Substitutions in a minibinder against the transcriptional activator HlyU

Target sequence (HlyU): MRDMQKNVQAASKLLKTMANTSRLMVLCNIVKQEHTVSELEKLIGLSQSALSQHLSRLRYEGIVEYRREGQNVYYSLKDDSVRRVLEVLYDIYCETDNE

Starting binder sequence (94 residues): SSQQRFNQALIRYAEKRGADDLPTSAFLAALYIAMQKSKKQTQKVVRKFGRTVRDPEERRIVREYQDELAASGGSSDSLFDLGARFLDRLAAAA

The two are predicted to dock like this:
């Protein structure tokens, strides 16, 4: 069915976007609450240009969104599937027992 | 800050191993999350990672880190400092 091919392509693109340590760190910081760009720079330790490039890619792909309040720009998670994938990754790589 | 030093060590290690490698990125993200929560969560992540390590030098580095974590009082600063050292040692071994 043609919809299956489109779904696989969308999933592949999401996984490729998430398969980057810096982008995963951004996502981990905004999964529960929004943050300004300045806060993310401090939390992660990326240069402003590197962070901007990652945020632009995440925004273009519909994974994050932003809102403007005064002079601050706040980024938050838009795509709920990303939160669920982060939880699965945590279960795979962090969980040592099921109890 | 100790957390900023840890974050830089994390990024350096990722760059050495290939920043787009999903298993490596997932481990590093899990470690990043765990260290913000507790020593216990950090130990769980490191233990699971250690089961996947095959290189003898890297296994020694992991075992020593596990011992250092166990001996730690669990303050956030000590966890981040130990983690940064661990990641830099792994990067040097790669």
């Amino acid at each position: 069915m043609r919809d299956m091919q489109k779904n696989v392509q969308a999933a592949s693109k999401l996984l490729k976007t998430m398969a980057n340590t810096s982008r995963l760190m951004v996502l981990c910081n905004i999964v529960k609450q929004e943050h300004t760009v300045s806060e993310l720079e401090k939390l992660i330790g990326l240069s402003q240009s590197a962070l901007s490039q990652h945020l632009s890619r995440l925004r273009y792909e519909g994974i994050v969104e932003y809102r403007r309040e005064g002079q601050n720009v706040y980024y938050s998670l838009k795509d709920d599937s990303v939160r669920r994938v982060l939880e699965v990754l945590y279960d795979i790589y962090c969980e040592t027992d099921n109890e | 800050s100790s957390q900023q030093r840890f974050n830089q060590a994390l990024i350096r290690y990722a760059e050495k191993r290939g920043a787009d490698d999903l298993p490596t990125s997932a481990f590093l993200a899990a470690l990043y999350i765990a260290m913000q929560k507790s020593k216990k969560q950090t130990q769980k992540v490191v233990r699971k990672f250690g089961r996947t390590v095959r290189d003898p030098e890297e296994r020694r580095i992991v075992r020593e880190y596990q011992d250092e974590l166990a001996a730690s009082g669990g303050s956030s600063d000590s966890l981040f400092d130990l983690g940064a050292r661990f990641l830099d040692r792994l990067a040097a071994a790669a």

The site on HlyU had three parts. Target A19 and N20 formed a short loop leading into a helix that carried T21, L24, M25, C28 and N29, and this stretch met the binder's first two helices and the loop between them. Target L43 to L46 lay against binder helix 1, while target L89 to T96 faced binder helices 2 and 3. All structures and changes in binding described here were computed, and none was measured. Each round made one substitution in the parent, meaning the best design up to that point.

Round 1 changed R to V at position 51, in binder helix 3, where the arginine had no lasting contact with the target. The variant scored below the parent and could not be placed reliably on HlyU. The contacts did not explain the drop, although valine's low preference for helices may have contributed.

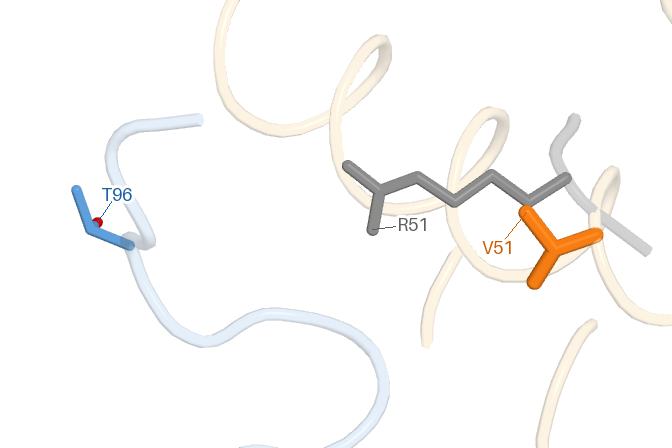
R to V at binder position 51 near target T96, with the old side chain in gray, the new one in orange and the target in blue. Here and below, any dashes link polar atoms that lie close in one sampled model; some don't hold up in repeat predictions, and the text doesn't count them.

Round 2 changed A to D at position 19, in the loop after binder helix 1. The alanine's backbone had formed a hydrogen bond with the backbone of target T21. This design was predicted to bind much more tightly and became the parent. The aspartate lay against target N20 and T21 and hydrogen-bonded to both, as well as to the T21 backbone. Elsewhere, binder S25 lost its bond to that backbone, and binder A26 lost contact with target L89. Target T21 begins a helix, where free backbone NH groups and a partial positive charge tend to favor a carboxylate, so the aspartate probably acted as a cap.

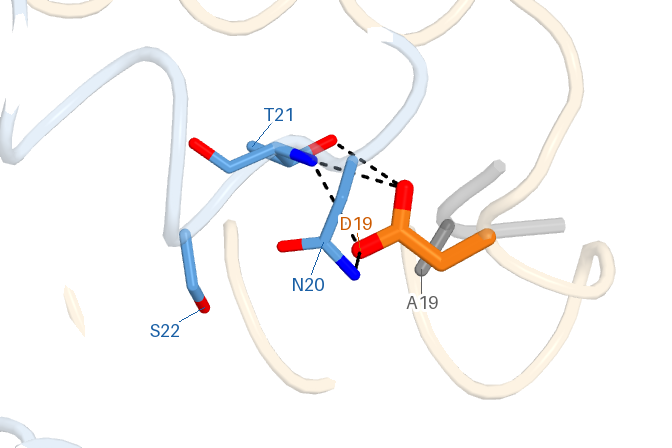
A to D at binder position 19, with target N20, T21 and S22.

In round 3 the substitution was Y to Q at position 32, in binder helix 2. The tyrosine had rested on target M25 and hydrogen-bonded to target N29 and the backbone of target L43. The result scored far below the parent, and no dependable complex emerged. Glutamine can form hydrogen bonds, but it presumably lacked the reach and broad packing face of the ring.

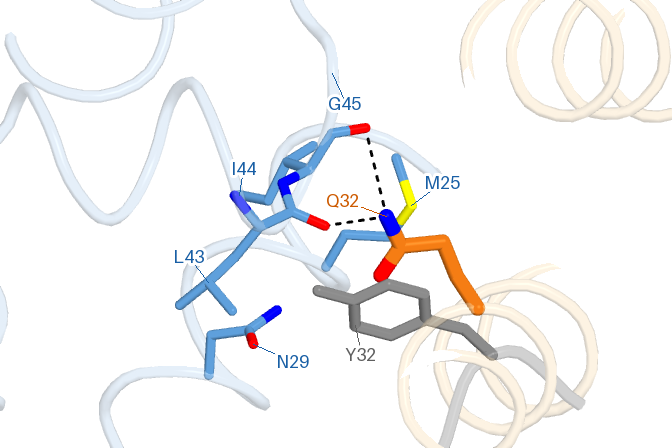
Y to Q at binder position 32, with target M25, N29 and L43 to G45.

Round 4 tried D to L at position 19, replacing the loop aspartate that bonded to target N20 and T21. Predicted binding was much weaker. The binder's placement became uncertain, plausibly because leucine, though similar to aspartate in shape, has no side-chain atoms that accept hydrogen bonds.

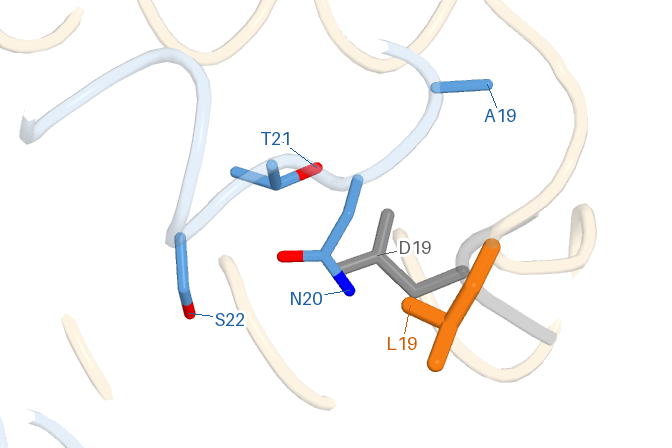
D to L at binder position 19, beside target A19 to S22.

Round 5 changed L to W at position 22, early in binder helix 2, where the leucine had touched target A19. The variant scored far below the parent. Tryptophan reached target M18 and L89 as well as A19, but binder D19 lost its hydrogen bonds to target T21, and binder S25 came away from target N20. The large ring seemed to gain its extra packing by displacing the neighboring polar contacts.

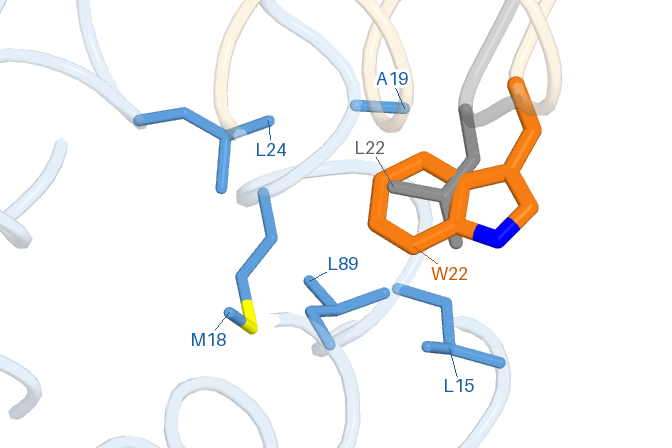
L to W at binder position 22, among target L15, M18, A19, L24 and L89.

Round 6 made the substitution Y to L at position 32, where the tyrosine spanned target M25, N29 and L43. This design was predicted to bind much more weakly, and its arrangement on the target was unresolved. Leucine is hydrophobic but has neither ring nor hydroxyl, which suggested that a greasy side chain alone was not enough here.

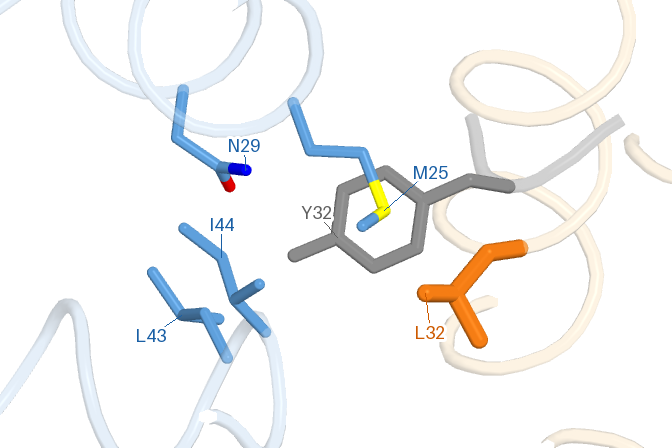
Y to L at binder position 32, with target M25, N29, L43 and I44.

Round 7 changed Y to T at position 32, replacing the same ring on target M25 and its bonds to target N29 and L43. The score fell far below the parent's, with no trustworthy structure of the complex. Threonine has a hydroxyl, but probably held it too close to the binder's backbone to reach the tyrosine's partners.

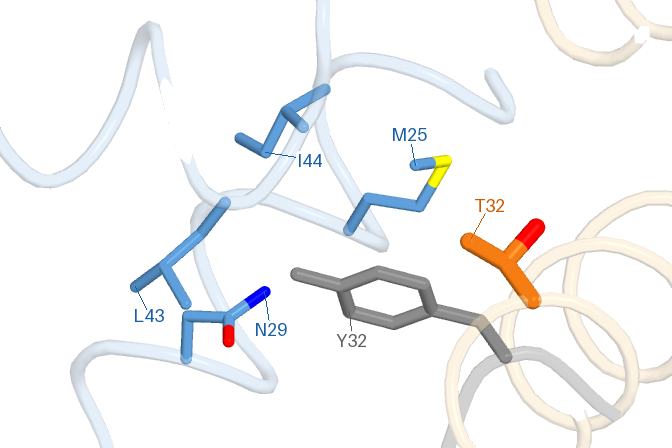
Y to T at binder position 32, with target M25, N29, L43 and I44.

In round 8, D to M at position 19 replaced the carboxylate that engaged target N20 and T21. The variant was predicted to bind much more weakly. Methionine leaned on target T21 and made a backbone-to-backbone bond with it, as alanine had. Binder D20 gained a bond to target N20, and binder S25 gained packing and a backbone bond at target T21, while binder N7 lost its bond to the backbone of target I44. The rearranged contacts apparently could not stand in for those of the aspartate.

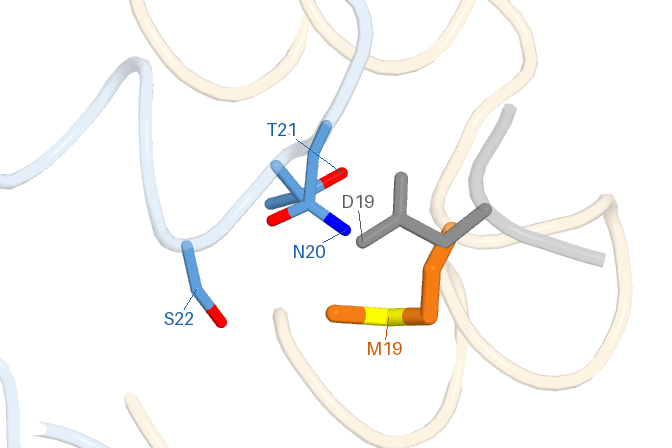
D to M at binder position 19, with target N20, T21 and S22.

Round 9 changed K to M at position 37, in binder helix 2, where the lysine had hydrogen-bonded to target Y90. The variant scored about level with the parent, which was kept. Methionine only grazed target Y90, so the lysine's bond probably contributed little.

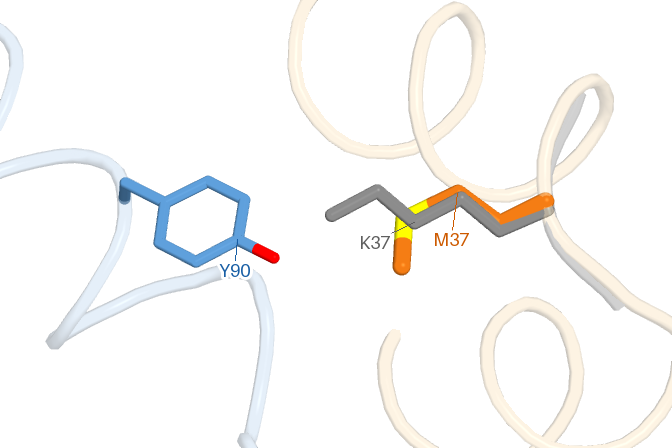
K to M at binder position 37, next to target Y90.

Round 10 tried D to T at position 19, the binder loop's link to target N20 and T21. It scored far below the parent. Threonine held no consistent contact with the target, suggesting that a small, neutral polar group could not do the carboxylate's job.

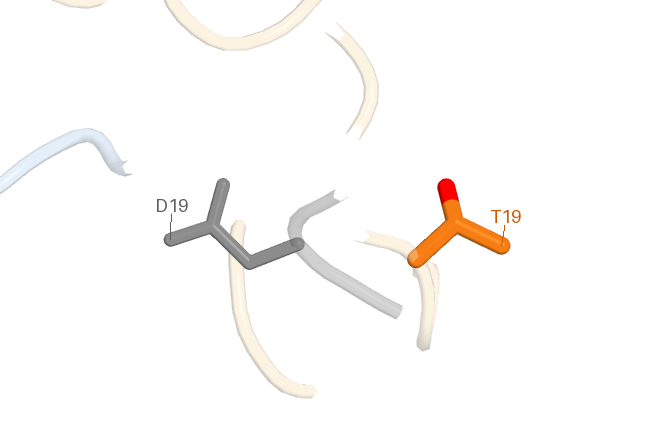
D to T at binder position 19, with the old binder overlaid on the new pose and no target residue near enough to draw.

Round 11 changed D to K at position 19, reversing the charge of the residue bonded to target N20 and T21. Much weaker binding was predicted. The lysine merely brushed target A19 and N20, while farther off binder K44 gained a contact with target E95. A long, positive side chain was likely a poor match for the start of a helix.

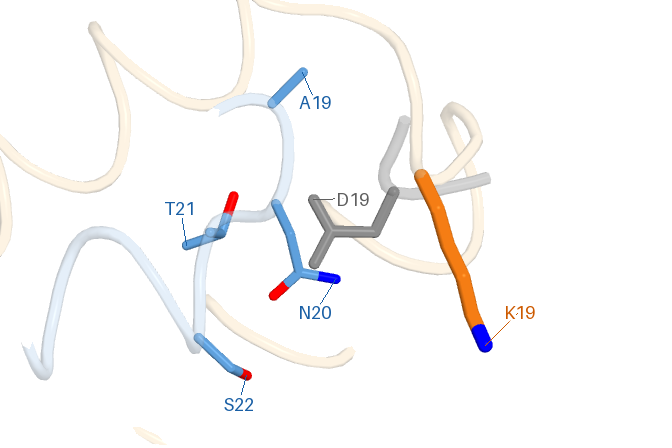
D to K at binder position 19, beside target A19 to S22.

The substitution in round 12 was P to W at position 23, near the start of binder helix 2, where proline had made only faint contact with target Y93. The design scored far below the parent and had no well-defined position on the target. The loss of so light a contact did not account for this. Proline may have set the local shape of the binder, or tryptophan may have been too large to fit.

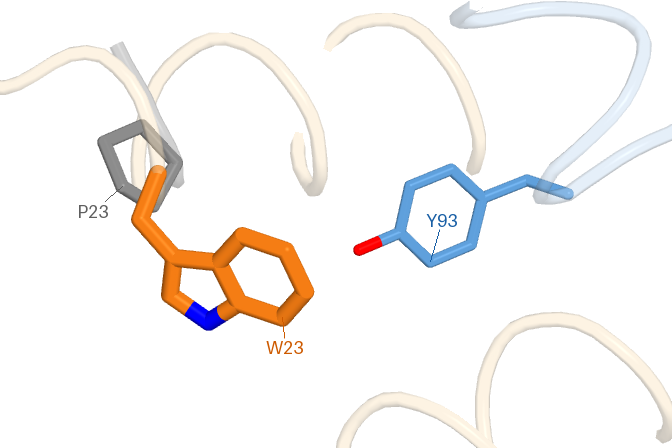
P to W at binder position 23, near target Y93.

Round 13 changed K to N at position 48, in binder helix 3. The lysine had bonded to the backbone of target I92, lain against target Y93 and formed a salt bridge with target E95. Predicted binding was essentially unchanged, and the parent was retained. Asparagine bonded to the backbone of target T96 instead, so this end of the site seemed to accept more than one polar arrangement.

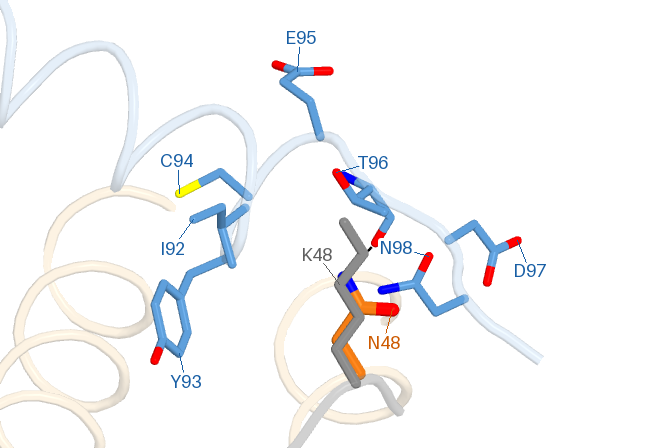
K to N at binder position 48, along target I92 to N98.

Round 14 changed I to L at position 11, in binder helix 1, where isoleucine had sat against target L46. The variant scored above the parent and replaced it, carrying L11 forward with D19. Leucine touched the same target residue, so the contacts offered no clear explanation. Its stronger helix preference or a more comfortable fit may have helped.

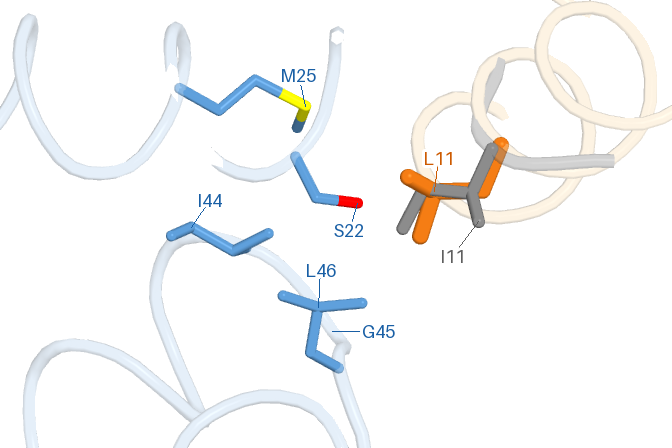
I to L at binder position 11, with target S22, M25 and I44 to L46.

Round 15 tried L to T at position 28, in binder helix 2, where leucine had packed against target T21. This design was predicted to bind more weakly. Threonine kept the contact and added a hydrogen bond to target T21, but that bond was probably worth less than leucine's larger nonpolar surface and better fit to a helix.

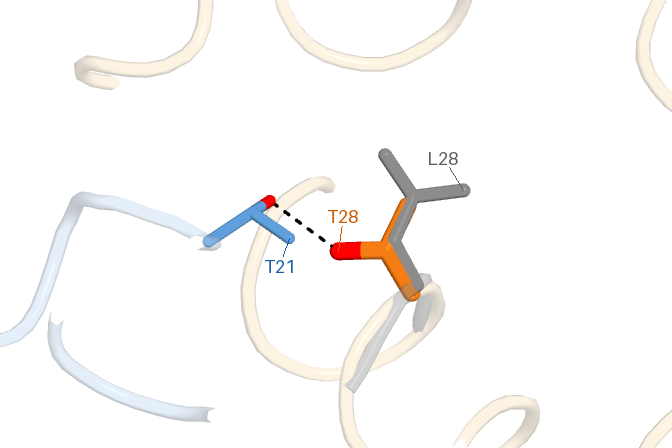
L to T at binder position 28, next to target T21.

Round 16 changed K to S at position 44, in binder helix 3, where lysine had rested on target T96. Tighter binding was predicted, and S44 joined L11 and D19 in the new parent. Serine still touched target T96 and added a bond to the backbone of target E95, while binder Q41 gained one to the backbone of target C94. The shorter side chain may have let this stretch of target backbone settle against the helix.

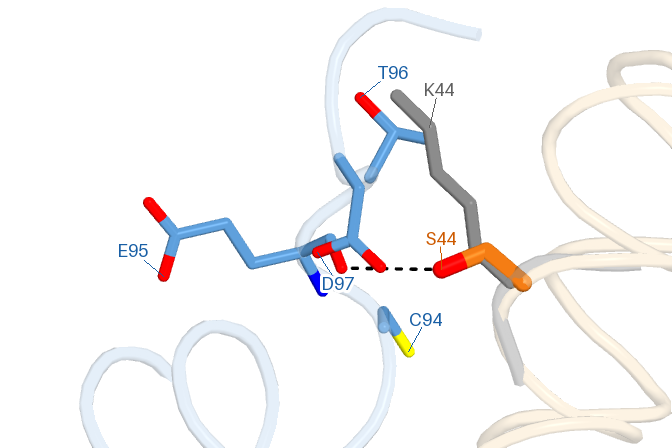
K to S at binder position 44, along target C94 to D97.

In round 17 the substitution was D to I at position 21, a binder loop residue that had only skimmed target A19. The variant scored far below the parent. Isoleucine made the same marginal contact, binder S25 gained packing with target T21, and binder K48 lost its bond to the backbone of target I92. These shifts hardly explained so large a drop. The aspartate may have stabilized the binder's own turn into helix 2.

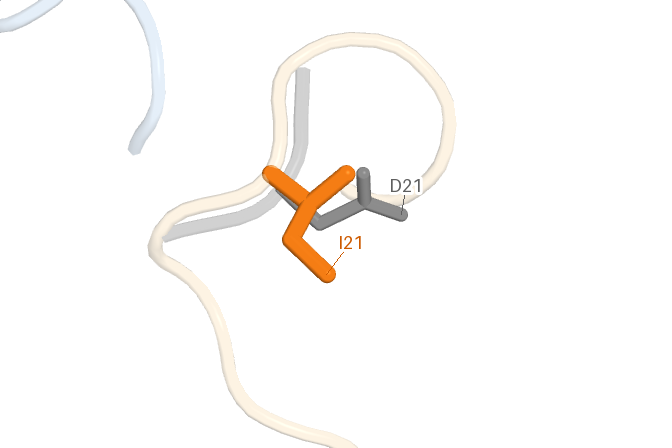
D to I at binder position 21, with no target residue close enough to show.

Round 18 changed V to I at position 45, in binder helix 3, where valine had lightly touched target Y93 and C94. The design was predicted to bind more weakly. Isoleucine packed more fully against both, but binder Q41 lost its bond to the backbone of target C94. The added bulk may have nudged that backbone away.

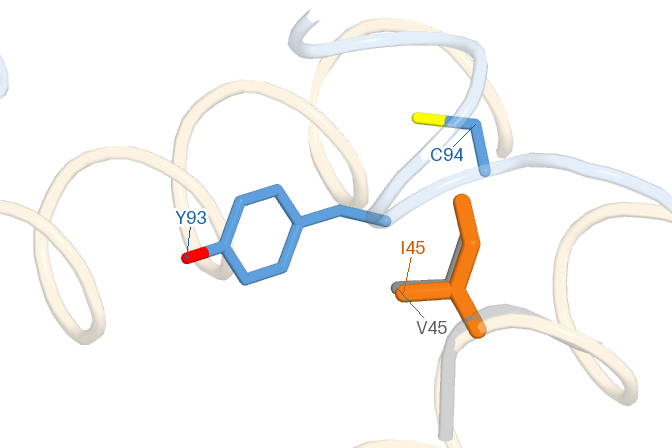
V to I at binder position 45, with target Y93 and C94.

Round 19 changed S to V at position 25, in binder helix 2, where serine had nestled against target A19 and N20. The variant scored far below the parent. Valine made only glancing contact with target N20, T21 and L24. Binder L11 gained contact with target M25, but binder D19 lost its bonds to target T21, and binder N7 lost its bond to the backbone of target I44. The branched side chain probably crowded the target loop and disturbed the aspartate's fit.

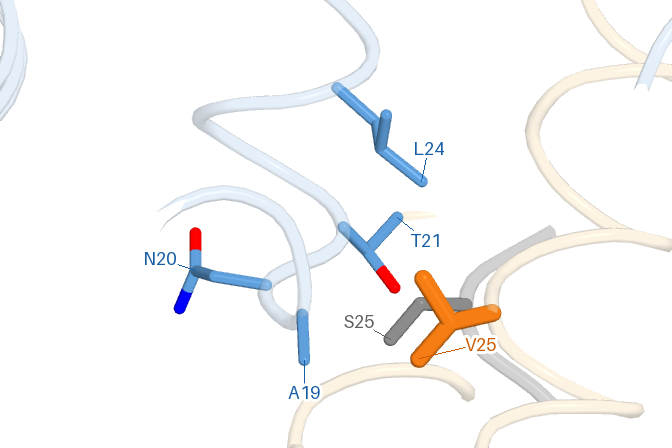
S to V at binder position 25, with target A19, N20, T21 and L24.

The best design was the parent from round 16, which combined I to L at position 11, A to D at position 19 and K to S at position 44. It was predicted to bind much more tightly than the starting design, and its interface was modelled with confidence.

Final binder sequence: SSQQRFNQALLRYAEKRGDDDLPTSAFLAALYIAMQKSKKQTQSVVRKFGRTVRDPEERRIVREYQDELAASGGSSDSLFDLGARFLDRLAAAA

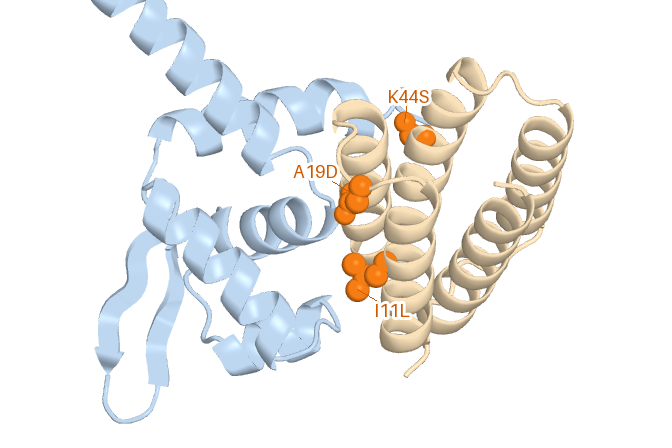
The whole final complex, with HlyU in pale blue, the binder in pale orange and the side chains that differ from the start as orange spheres.

Against HlyU, the predictions favored two anchors on the binder. One was aspartate at position 19, hydrogen-bonded to target N20 and T21 at the start of a helix, where alanine, leucine, methionine, threonine and lysine all scored far lower. The other was tyrosine at position 32, which combined packing on target M25 with bonds to target N29 and the L43 backbone, and which glutamine, leucine and threonine could not replace.

Around these anchors, the predictions preferred leucine at binder position 11 against target L46, leucine at 28 against target T21, and a small polar serine at 44 beside target E95 and T96. Binder positions 37 and 48 each tolerated the one substitution tried. Binder D21, P23 and R51 touched the target little if at all, yet each scored above its hydrophobic replacement. Extra bulk at binder positions 22, 25 and 45 was disfavored, and in each case it came with the loss of a neighbor's hydrogen bonding to the target backbone. The predictions thus favored side chains compact enough to leave those bonds intact.